A phenylalanine sits in a loop of our target, a CBM-cenC domain-containing protein from Flammeovirga, offering its aromatic ring to a 65-residue helical minibinder. The structures and binding effects that follow are a model's informed guesses, and none has been measured.

Target sequence: MKTLFTLVVTLFFSATLMAQDWKYIPIKGTTNAGFEKQSGPVKPISTLPGKGKKGVEGWYLPFTGSLVKESIVVTNKEAYNGDYSLQIKTNPNASVLYKGLLKHNPIKIKSPGRYKISFWVKASDTNAKIKIGSMISKDALEQTLKMNKQGKPFNLGDTKPKVVDLTLSKDWKQISRQVVVTKKDIEAGYEYIIPTLLMGGTPNVTFYIDEFRLEYVMKSTSK

Starting binder: DYIVREMYKYARKLARKVKTGKFDDVTVKDLKDLVEDSKIPGQKKLEKIAKIILKLFRKKKRARQ

Co-folded model of the target and the binder:
């Protein structure tokens, strides 16, 4: 009787935790979140952000040393949703995560709180490693870590990108990270979030990236 | 800054390999990329370090051949 009661209580507690009521509100100001648009040549994305002469609209790669630049394209050969996804291939000498760095242009945020960044990702083969994270910024310019309008580095709103191992799967998986923006951050003028993927650590992998989302995370009120 | 810290870590790793002669897996491209990547406003020290490593690598690689 005690063992059966303990088992039932444990199952109920576990189910209650997994059914936690969170509300995810899409943030306006994302661009080309489904990777349906590429400006300029079909082949490589510009390594510099801004003006949109080359690359995938809304996105830039400040560091590409671990990547095969000609392989960075919007492709219709793979898609989680819609017709297209972003393809990025690592070179045979890839060993350093930051040397394959994808960023969204800065997205304006207005409120302190918790934000969820997510992508659907697929890898061509096994042992692929990817890191997901973000920065927050005072700067609305489509500029990277290589340029700081006021001569200072951007501050990270997140202390550390999280390593996500893409287990040996040719299937699409959603990866995500939550980032806290404090009232103090907003008051100091950090009004932009910069979602970031690091892909440069695993050699000879093709990544497909789709369905970027930025969402405000709230605890649901009961209905 | 997380990215700058990772760049310093990588630069120190390359410097150790070059100094100790254990650089069979290091290429000129690796060091040229580090120099280019280290061109970040406010990070002149990192760029200087990267250039020094590249110069030393070239000298040691020529001496080995």
């Amino acid at each position: 009787m005690k063992t059966l009661f303990t088992l039932v209580v444990t199952l109920f507690f576990s189910a209650t935790l997994m059914a936690q009521d969170w509300k995810y509100i899409p943030i306006k100001g994302t661009t080309n979140a489904g990777f349906e648009k590429q400006s300029g040549p079909v082949k490589p994305i510009s390594t510099l952000p801004g003006k949109g002469k080359k690359g995938v609209e809304g996105w830039y790669l400040p560091f590409t040393g671990s990547l095969v630049k000609e392989s960075i394209v919007v492709t219709n050969k793979e898609a989680y949703n819609g017709d297209y996804s972003l393809q990025i291939k690592t070179n045979p000498n890839a060993s350093v995560l930051y040397k394959g760095l994808l960023k969204h242009n800065p997205i304006k945020i207005k409120s302190p709180g918790r934000y969820k960044i997510s992508f659907w990702v697929k890898a061509s083969d096994t042992n692929a490693k990817i890191k997901i994270g973000s920065m927050i910024s005072k700067d609305a310019l489509e500029q990277t870590l290589k340029m700081n309008k006021q001569g200072k580095p951007f501050n990270l709103g997140d202390t550390k990108p999280k390593v996500v191992d893409l287990t040996l799967s040719k299937d699409w998986k959603q990866i995500s990270r939550q980032v806290v923006v404090t009232k103090k951050d907003i008051e100091a003028g950090y009004e932009y979030i910069i979602p970031t993927l690091l892909m440069g650590g695993t050699p000879n992998v093709t990544f497909y990236i789709d369905e970027f989302r930025l969402e405000y995370v709230m605890k649901s009120t009961s209905k | 800054d997380y990215i700058v810290r990772e760049m310093y870590k990588y630069a120190r790793k390359l410097a150790r390999k070059v100094k100790t002669g254990k650089f069979d897996d290091v290429t000129v491209k690796d060091l040229k990329d580090l120099v280019e990547d280290s061109k970040i406003p406010g990070q002149k020290k990192l760029e200087k370090i990267a250039k020094i490593i590249l110069k030393l690598f070239r000298k040691k690689k020529r001496a080995r051949q």

That phenylalanine is Phe63. From the binder's first helix, Ile3 packs against it and the target's Tyr98 and Leu101, Met7 against Tyr98, and Tyr10 against Val96 and Tyr98, while Tyr2 hydrogen-bonds to Lys131 and rests on Pro161. From the second helix, Asp37 lies against Phe63 and Asp33 forms a salt bridge with Lys99. Each candidate mutates the binder of the current lead, initially this design.

## Candidate 1: positions 30 and 34

Do aspartate 30 to glutamate and leucine 34 to tyrosine favour or disfavour binding?

Result: They are predicted to disfavour it strongly. The original second-helix residues only graze the target's Lys99 and Tyr98, respectively, and the variant finds no reliable pose. Larger side chains may not fit here, though either could be responsible.

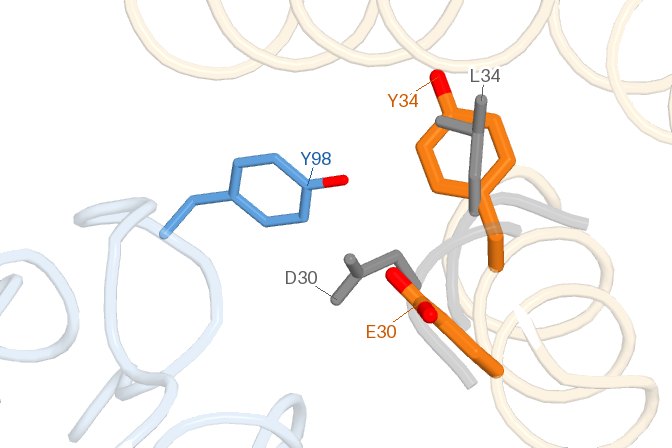
Leucine 34 to tyrosine and aspartate 30 to glutamate by the target's Tyr98, with old side chains gray, new ones orange and target residues blue. Only one of the repeated predictions is pictured each time, with dashes for its possible hydrogen bonds; only those that persist from model to model count as bonds in the text.

## Candidate 2: position 6

Is the glutamate 6 to lysine variant predicted to be the better binder?

Result: No, far worse. Glu6, in the first helix, only brushes the target's Tyr98, yet reversing its charge leaves no dependable pose. Repulsion from this lysine-bearing site is one possible reason.

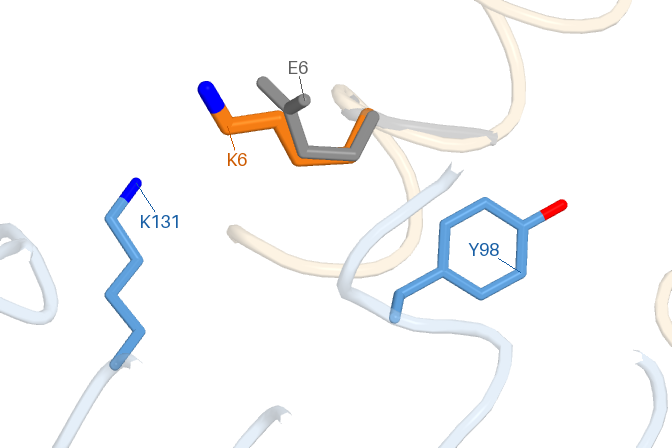
Glutamate 6 to lysine, with the target's Tyr98 and Lys131.

## Candidate 3: positions 1, 10 and 30

Are aspartate 1 to tryptophan, tyrosine 10 to tryptophan and aspartate 30 to glutamine expected to increase affinity?

Result: No, a large decrease is expected. Both aspartates barely reach the target, while Tyr10 packs on its Val96 and Tyr98. No convincing pose remains, perhaps because of the added bulk or the loss of negative charge.

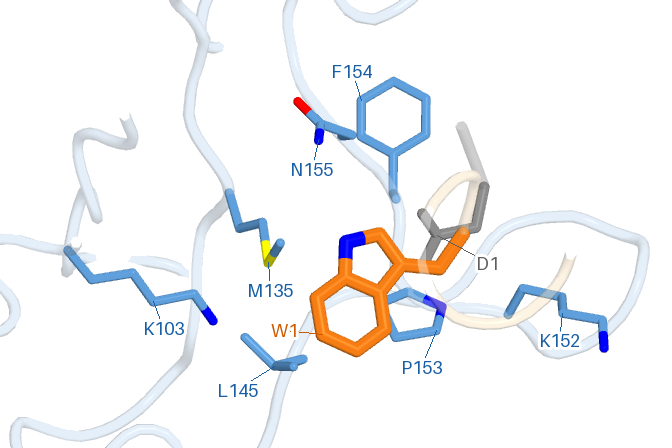
Aspartate 1 to tryptophan, near the target's Met135, Pro153 and Phe154.

## Candidate 4: positions 36, 37 and 41

Would glutamate 36 to lysine, aspartate 37 to asparagine and proline 41 to lysine compromise the binder's hold?

Result: Unlikely; the predicted hold tightens, and this becomes the current lead. The pose shifts. Asn37 keeps the contact with the target's Phe63, joined by Lys41 and Met7, while the binder's Glu6 packs on Tyr98 and its Asp30 pairs with Lys99.

The gain comes even though Lys36 and Lys41 approach like charges, the target's Lys69 and Lys103. Removing proline may steady the second helix, but no mutation can be credited alone.

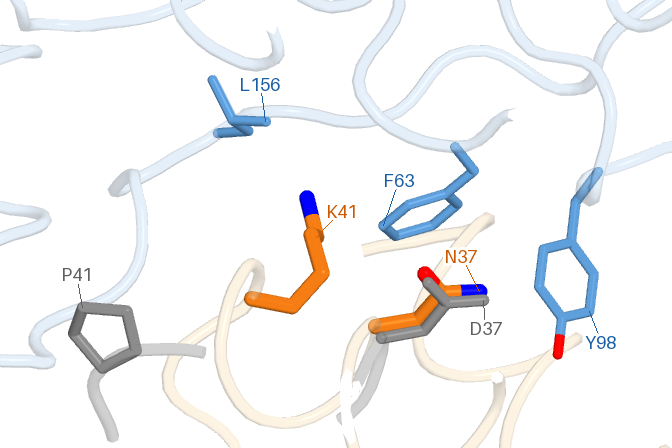
Proline 41 to lysine and aspartate 37 to asparagine, with the target's Phe63, Tyr98 and Leu156.

## Candidate 5: position 6

Does glutamate 6 to glutamine favour or disfavour binding?

Result: It heavily disfavours predicted binding. Glu6 packs on the target's Tyr98 in this lead, and its neutral counterpart yields no trustworthy pose. That one contact hardly explains so large an effect.

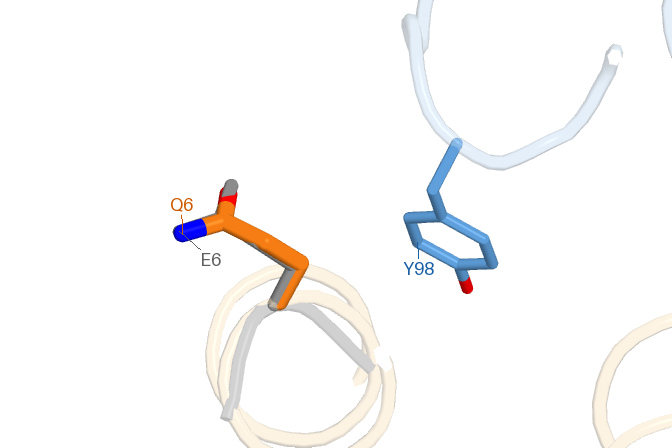
Glutamate 6 to glutamine, beside the target's Tyr98.

## Candidate 6: position 41

Is the lysine 41 to alanine variant predicted to bind better?

Result: Yes, and it becomes the current lead. Lys41 packs on the target's Phe63 but sits near Lys103, whereas alanine merely grazes Leu156. The binder's Tyr2 gains packing on Lys131, while its Asp30 salt bridge and the contact of its Ile40 with Thr47 disappear. Relief from charge repulsion, with a helix-friendly replacement, plausibly outweighs those losses.

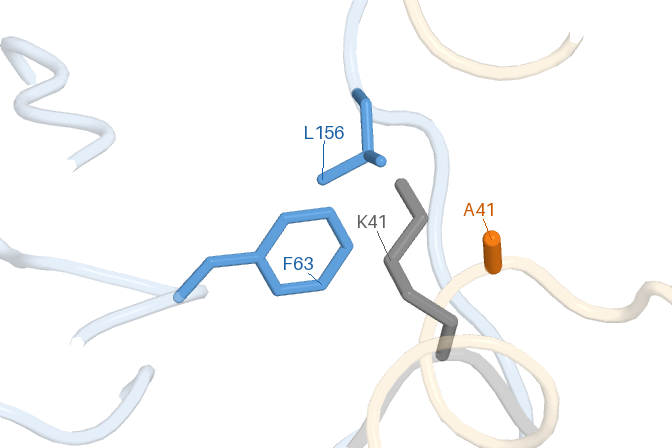
Lysine 41 to alanine, with the target's Phe63 and Leu156.

## Candidate 7: positions 3 and 39

Are isoleucine 3 to leucine and lysine 39 to arginine expected to raise affinity?

Result: No, a steep fall is expected, with no credible pose. Ile3 packs on the target's Leu101, while Lys39 has no lasting contact. That makes leucine's different branching the likelier problem, though it is not tested alone.

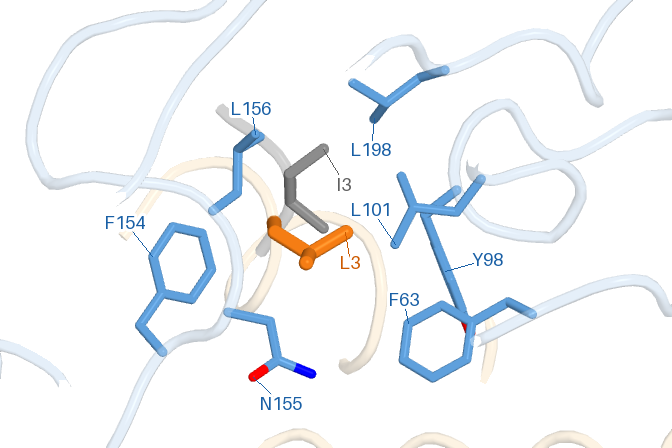
Isoleucine 3 to leucine, among the target's Phe63, Tyr98, Leu101, Leu156 and Leu198.

## Candidate 8: positions 6 and 37

Would glutamate 6 to alanine and asparagine 37 to phenylalanine weaken the hold?

Result: Yes, severely in the model. The binder docks elsewhere: position 6 trades a faint touch on the target's Tyr98 for Trp22 and Ile25, and position 37 leaves Phe63 for Arg114 and residues 218 to 220. A large ring may not fit where asparagine does.

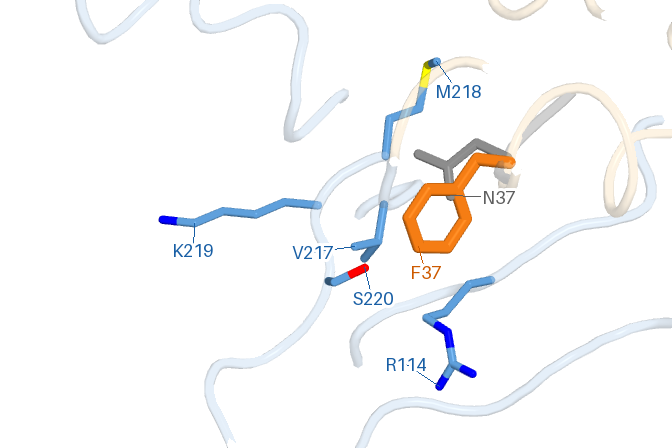
Asparagine 37 to phenylalanine, with the target's Arg114, Met218, Lys219 and Ser220.

## Candidate 9: positions 7, 33 and 41

Do methionine 7 to alanine, aspartate 33 to asparagine and alanine 41 to glutamate help or hinder binding?

Result: They are predicted to hinder it greatly. Met7's packing on the target's Phe63 and Tyr98 is gone, as is Asp33's salt bridge to Lys99. In a different pose, Ala7 and Glu41 meet Leu141, and Asn33 skims Leu156. Losing both a nonpolar anchor and a charge pair probably unseats the binder.

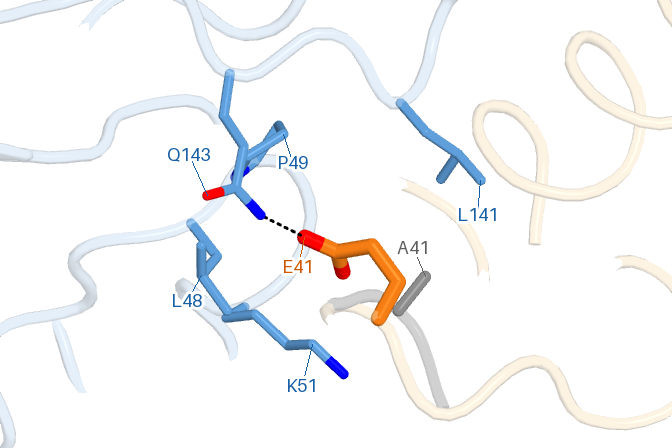
Alanine 41 to glutamate, with the target's Leu48 and Leu141.

## Candidate 10: positions 7 and 37

Do methionine 7 to isoleucine and asparagine 37 to tyrosine make a better predicted binder?

Result: No, a much poorer one, without a settled pose. Both original residues touch the target's Phe63, and Met7 also meets Tyr98. A stiffer, branched side chain or a bulky ring could upset that shared packing.

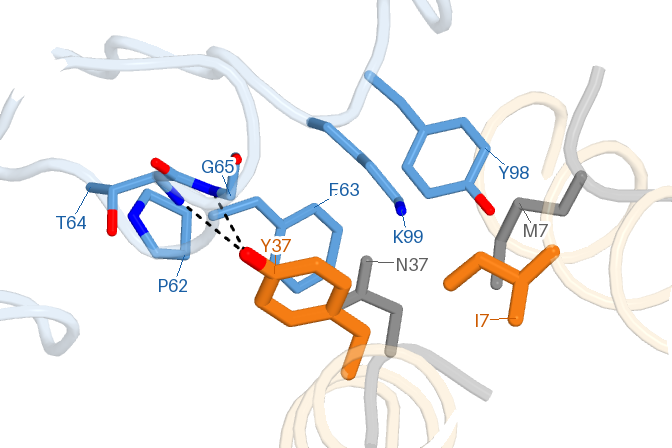
Asparagine 37 to tyrosine and methionine 7 to isoleucine, around the target's Phe63, Tyr98 and Lys99.

## Candidate 11: position 40

Is isoleucine 40 to methionine expected to increase affinity?

Result: No, little change is expected, and the lead stays. Both residues pack on the target's Phe63 from the second helix, suggesting some latitude in nonpolar shape. The binder's Tyr10 loses a hydrogen bond to Lys99 at little apparent cost.

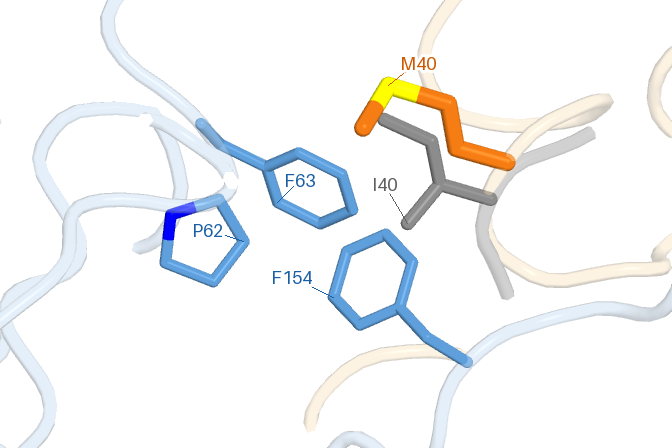
Isoleucine 40 to methionine, with the target's Pro62, Phe63 and Phe154.

## Candidate 12: positions 33 and 40

Would aspartate 33 to histidine and isoleucine 40 to valine loosen the hold?

Result: Yes, drastically by prediction, leaving no reliable pose. Histidine cannot replace aspartate's negative charge opposite the target's Lys99, and valine has less reach toward Phe63. Either could account for the drop.

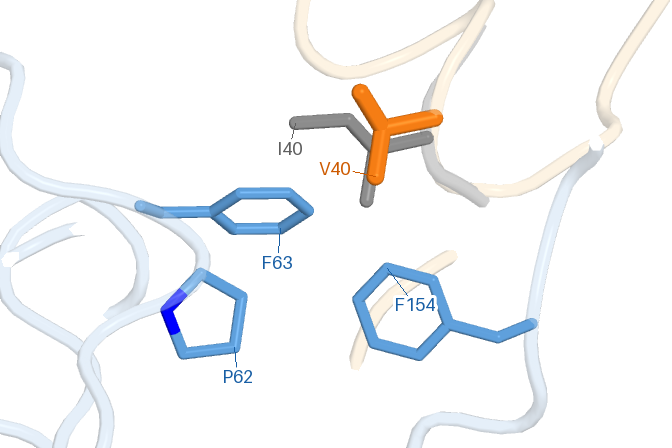
Isoleucine 40 to valine, with the target's Pro62, Phe63 and Phe154.

## Candidate 13: positions 10, 12 and 60

Do tyrosine 10 to glutamate, arginine 12 to lysine and lysine 60 to leucine favour or disfavour binding?

Result: They disfavour predicted binding. Like tyrosine, Glu10 packs on the target's Val96, Tyr98 and Lys99. It swaps a hydrogen bond to Lys99 for a salt bridge and hydrogen-bonds to Tyr98, while the binder's Lys29 bonds to Gly65's backbone. Positions 12 and 60 make no steady contact. Polar gains may not repay the lost aromatic surface, though the other mutations could matter too.

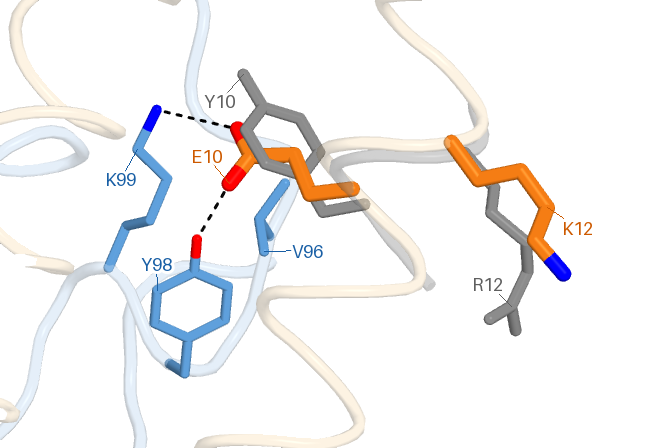
Tyrosine 10 to glutamate and arginine 12 to lysine, with the target's Val96, Tyr98 and Lys99.

## Candidate 14: positions 6 and 37

Do glutamate 6 to glutamine and asparagine 37 to aspartate give a better predicted binder?

Result: Yes, and it becomes the current lead. Position 6 still grazes the target's Tyr98, and position 37 still packs on Phe63. The binder's Lys29 gains a hydrogen bond to Gly65's backbone, Asp33 adds packing on Lys99 and Ile40 regains Thr47, although Tyr10 loses its hydrogen bond.

Gln6 fared badly in candidate 5, so context matters. Restoring Asp37 may offset the charge lost at position 6, and the binder now also carries Ala41.

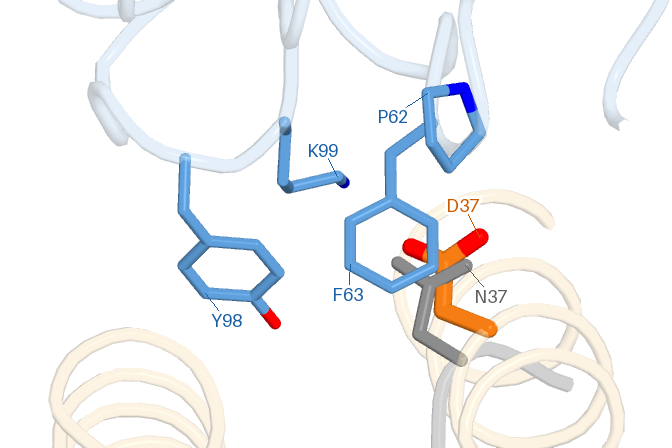
Asparagine 37 to aspartate, with the target's Phe63, Tyr98 and Lys99.

## Candidate 15: positions 37 and 40

Are aspartate 37 to valine and isoleucine 40 to methionine expected to improve affinity?

Result: No, a sharp decline is expected. Both positions abandon the target's Phe63 as the binder relocates, Val37 to Tyr216 and Met218, and Met40 to Gly113. Since an earlier lead tolerates Met40, the branched, nonpolar valine is the stronger suspect.

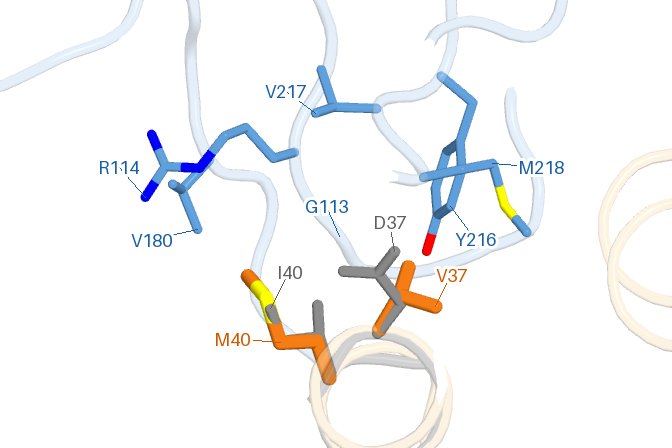
Isoleucine 40 to methionine and aspartate 37 to valine, with the target's Gly113, Tyr216 and Met218.

## Candidate 16: positions 33 and 34

Would aspartate 33 to tyrosine and leucine 34 to tryptophan compromise the hold?

Result: Yes, badly in the model, and no convincing pose emerges. Tyrosine forfeits the salt bridge to the target's Lys99, and tryptophan may crowd the spot where leucine just brushes Tyr98.

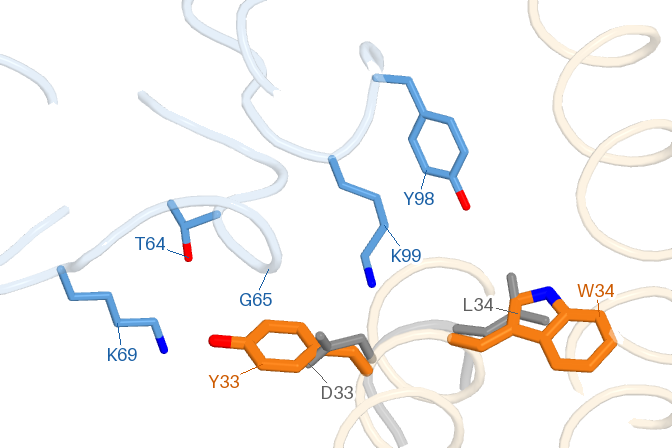
Aspartate 33 to tyrosine and leucine 34 to tryptophan, with the target's Gly65, Tyr98 and Lys99.

## What this target wants

The best design is candidate 14, with a confidently modelled interface and far better predicted binding than the start. Its net mutations are glutamate 6 to glutamine, glutamate 36 to lysine and proline 41 to alanine.

Final binder: DYIVRQMYKYARKLARKVKTGKFDDVTVKDLKDLVKDSKIAGQKKLEKIAKIILKLFRKKKRARQ

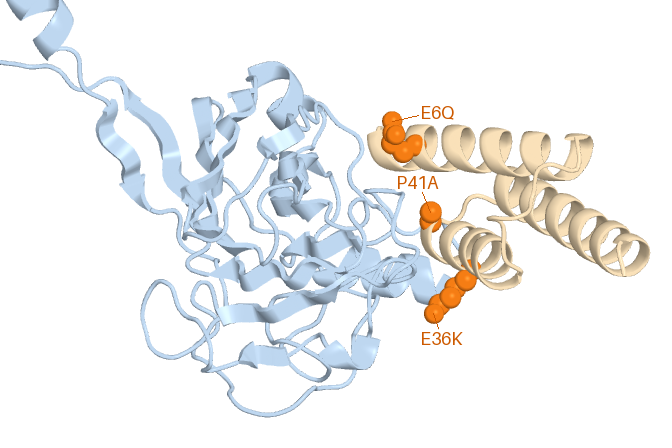
The final complex, with the target pale blue, the binder pale orange and side chains that differ from the start as orange spheres.

The predictions favour nonpolar packing with well-placed polar contacts around it. On the binder's first helix, that means Ile3 against the target's Leu101, Leu156 and Leu198, flexible Met7 against Phe63 and Tyr98, and aromatic Tyr10 across Val96, Tyr98 and Lys99. Tyr2 adds a hydrogen bond to Lys131 and packing on Pro161.

On the second helix, they favour negatively charged Asp33 opposite the target's Lys99, with Lys29 reaching Gly65's backbone. Phe63 appears to suit a small polar residue at binder position 37 and isoleucine or methionine at 40. Alanine beats lysine at 41, while Lys36 is tolerated near the target's Lys69 without being shown to help.

The predictions argue against lysine at binder position 6, aromatics at 34, aromatics or valine at 37, and replacing Asp33. Apart from the first, these warnings come from combined mutations, so they remain inferences.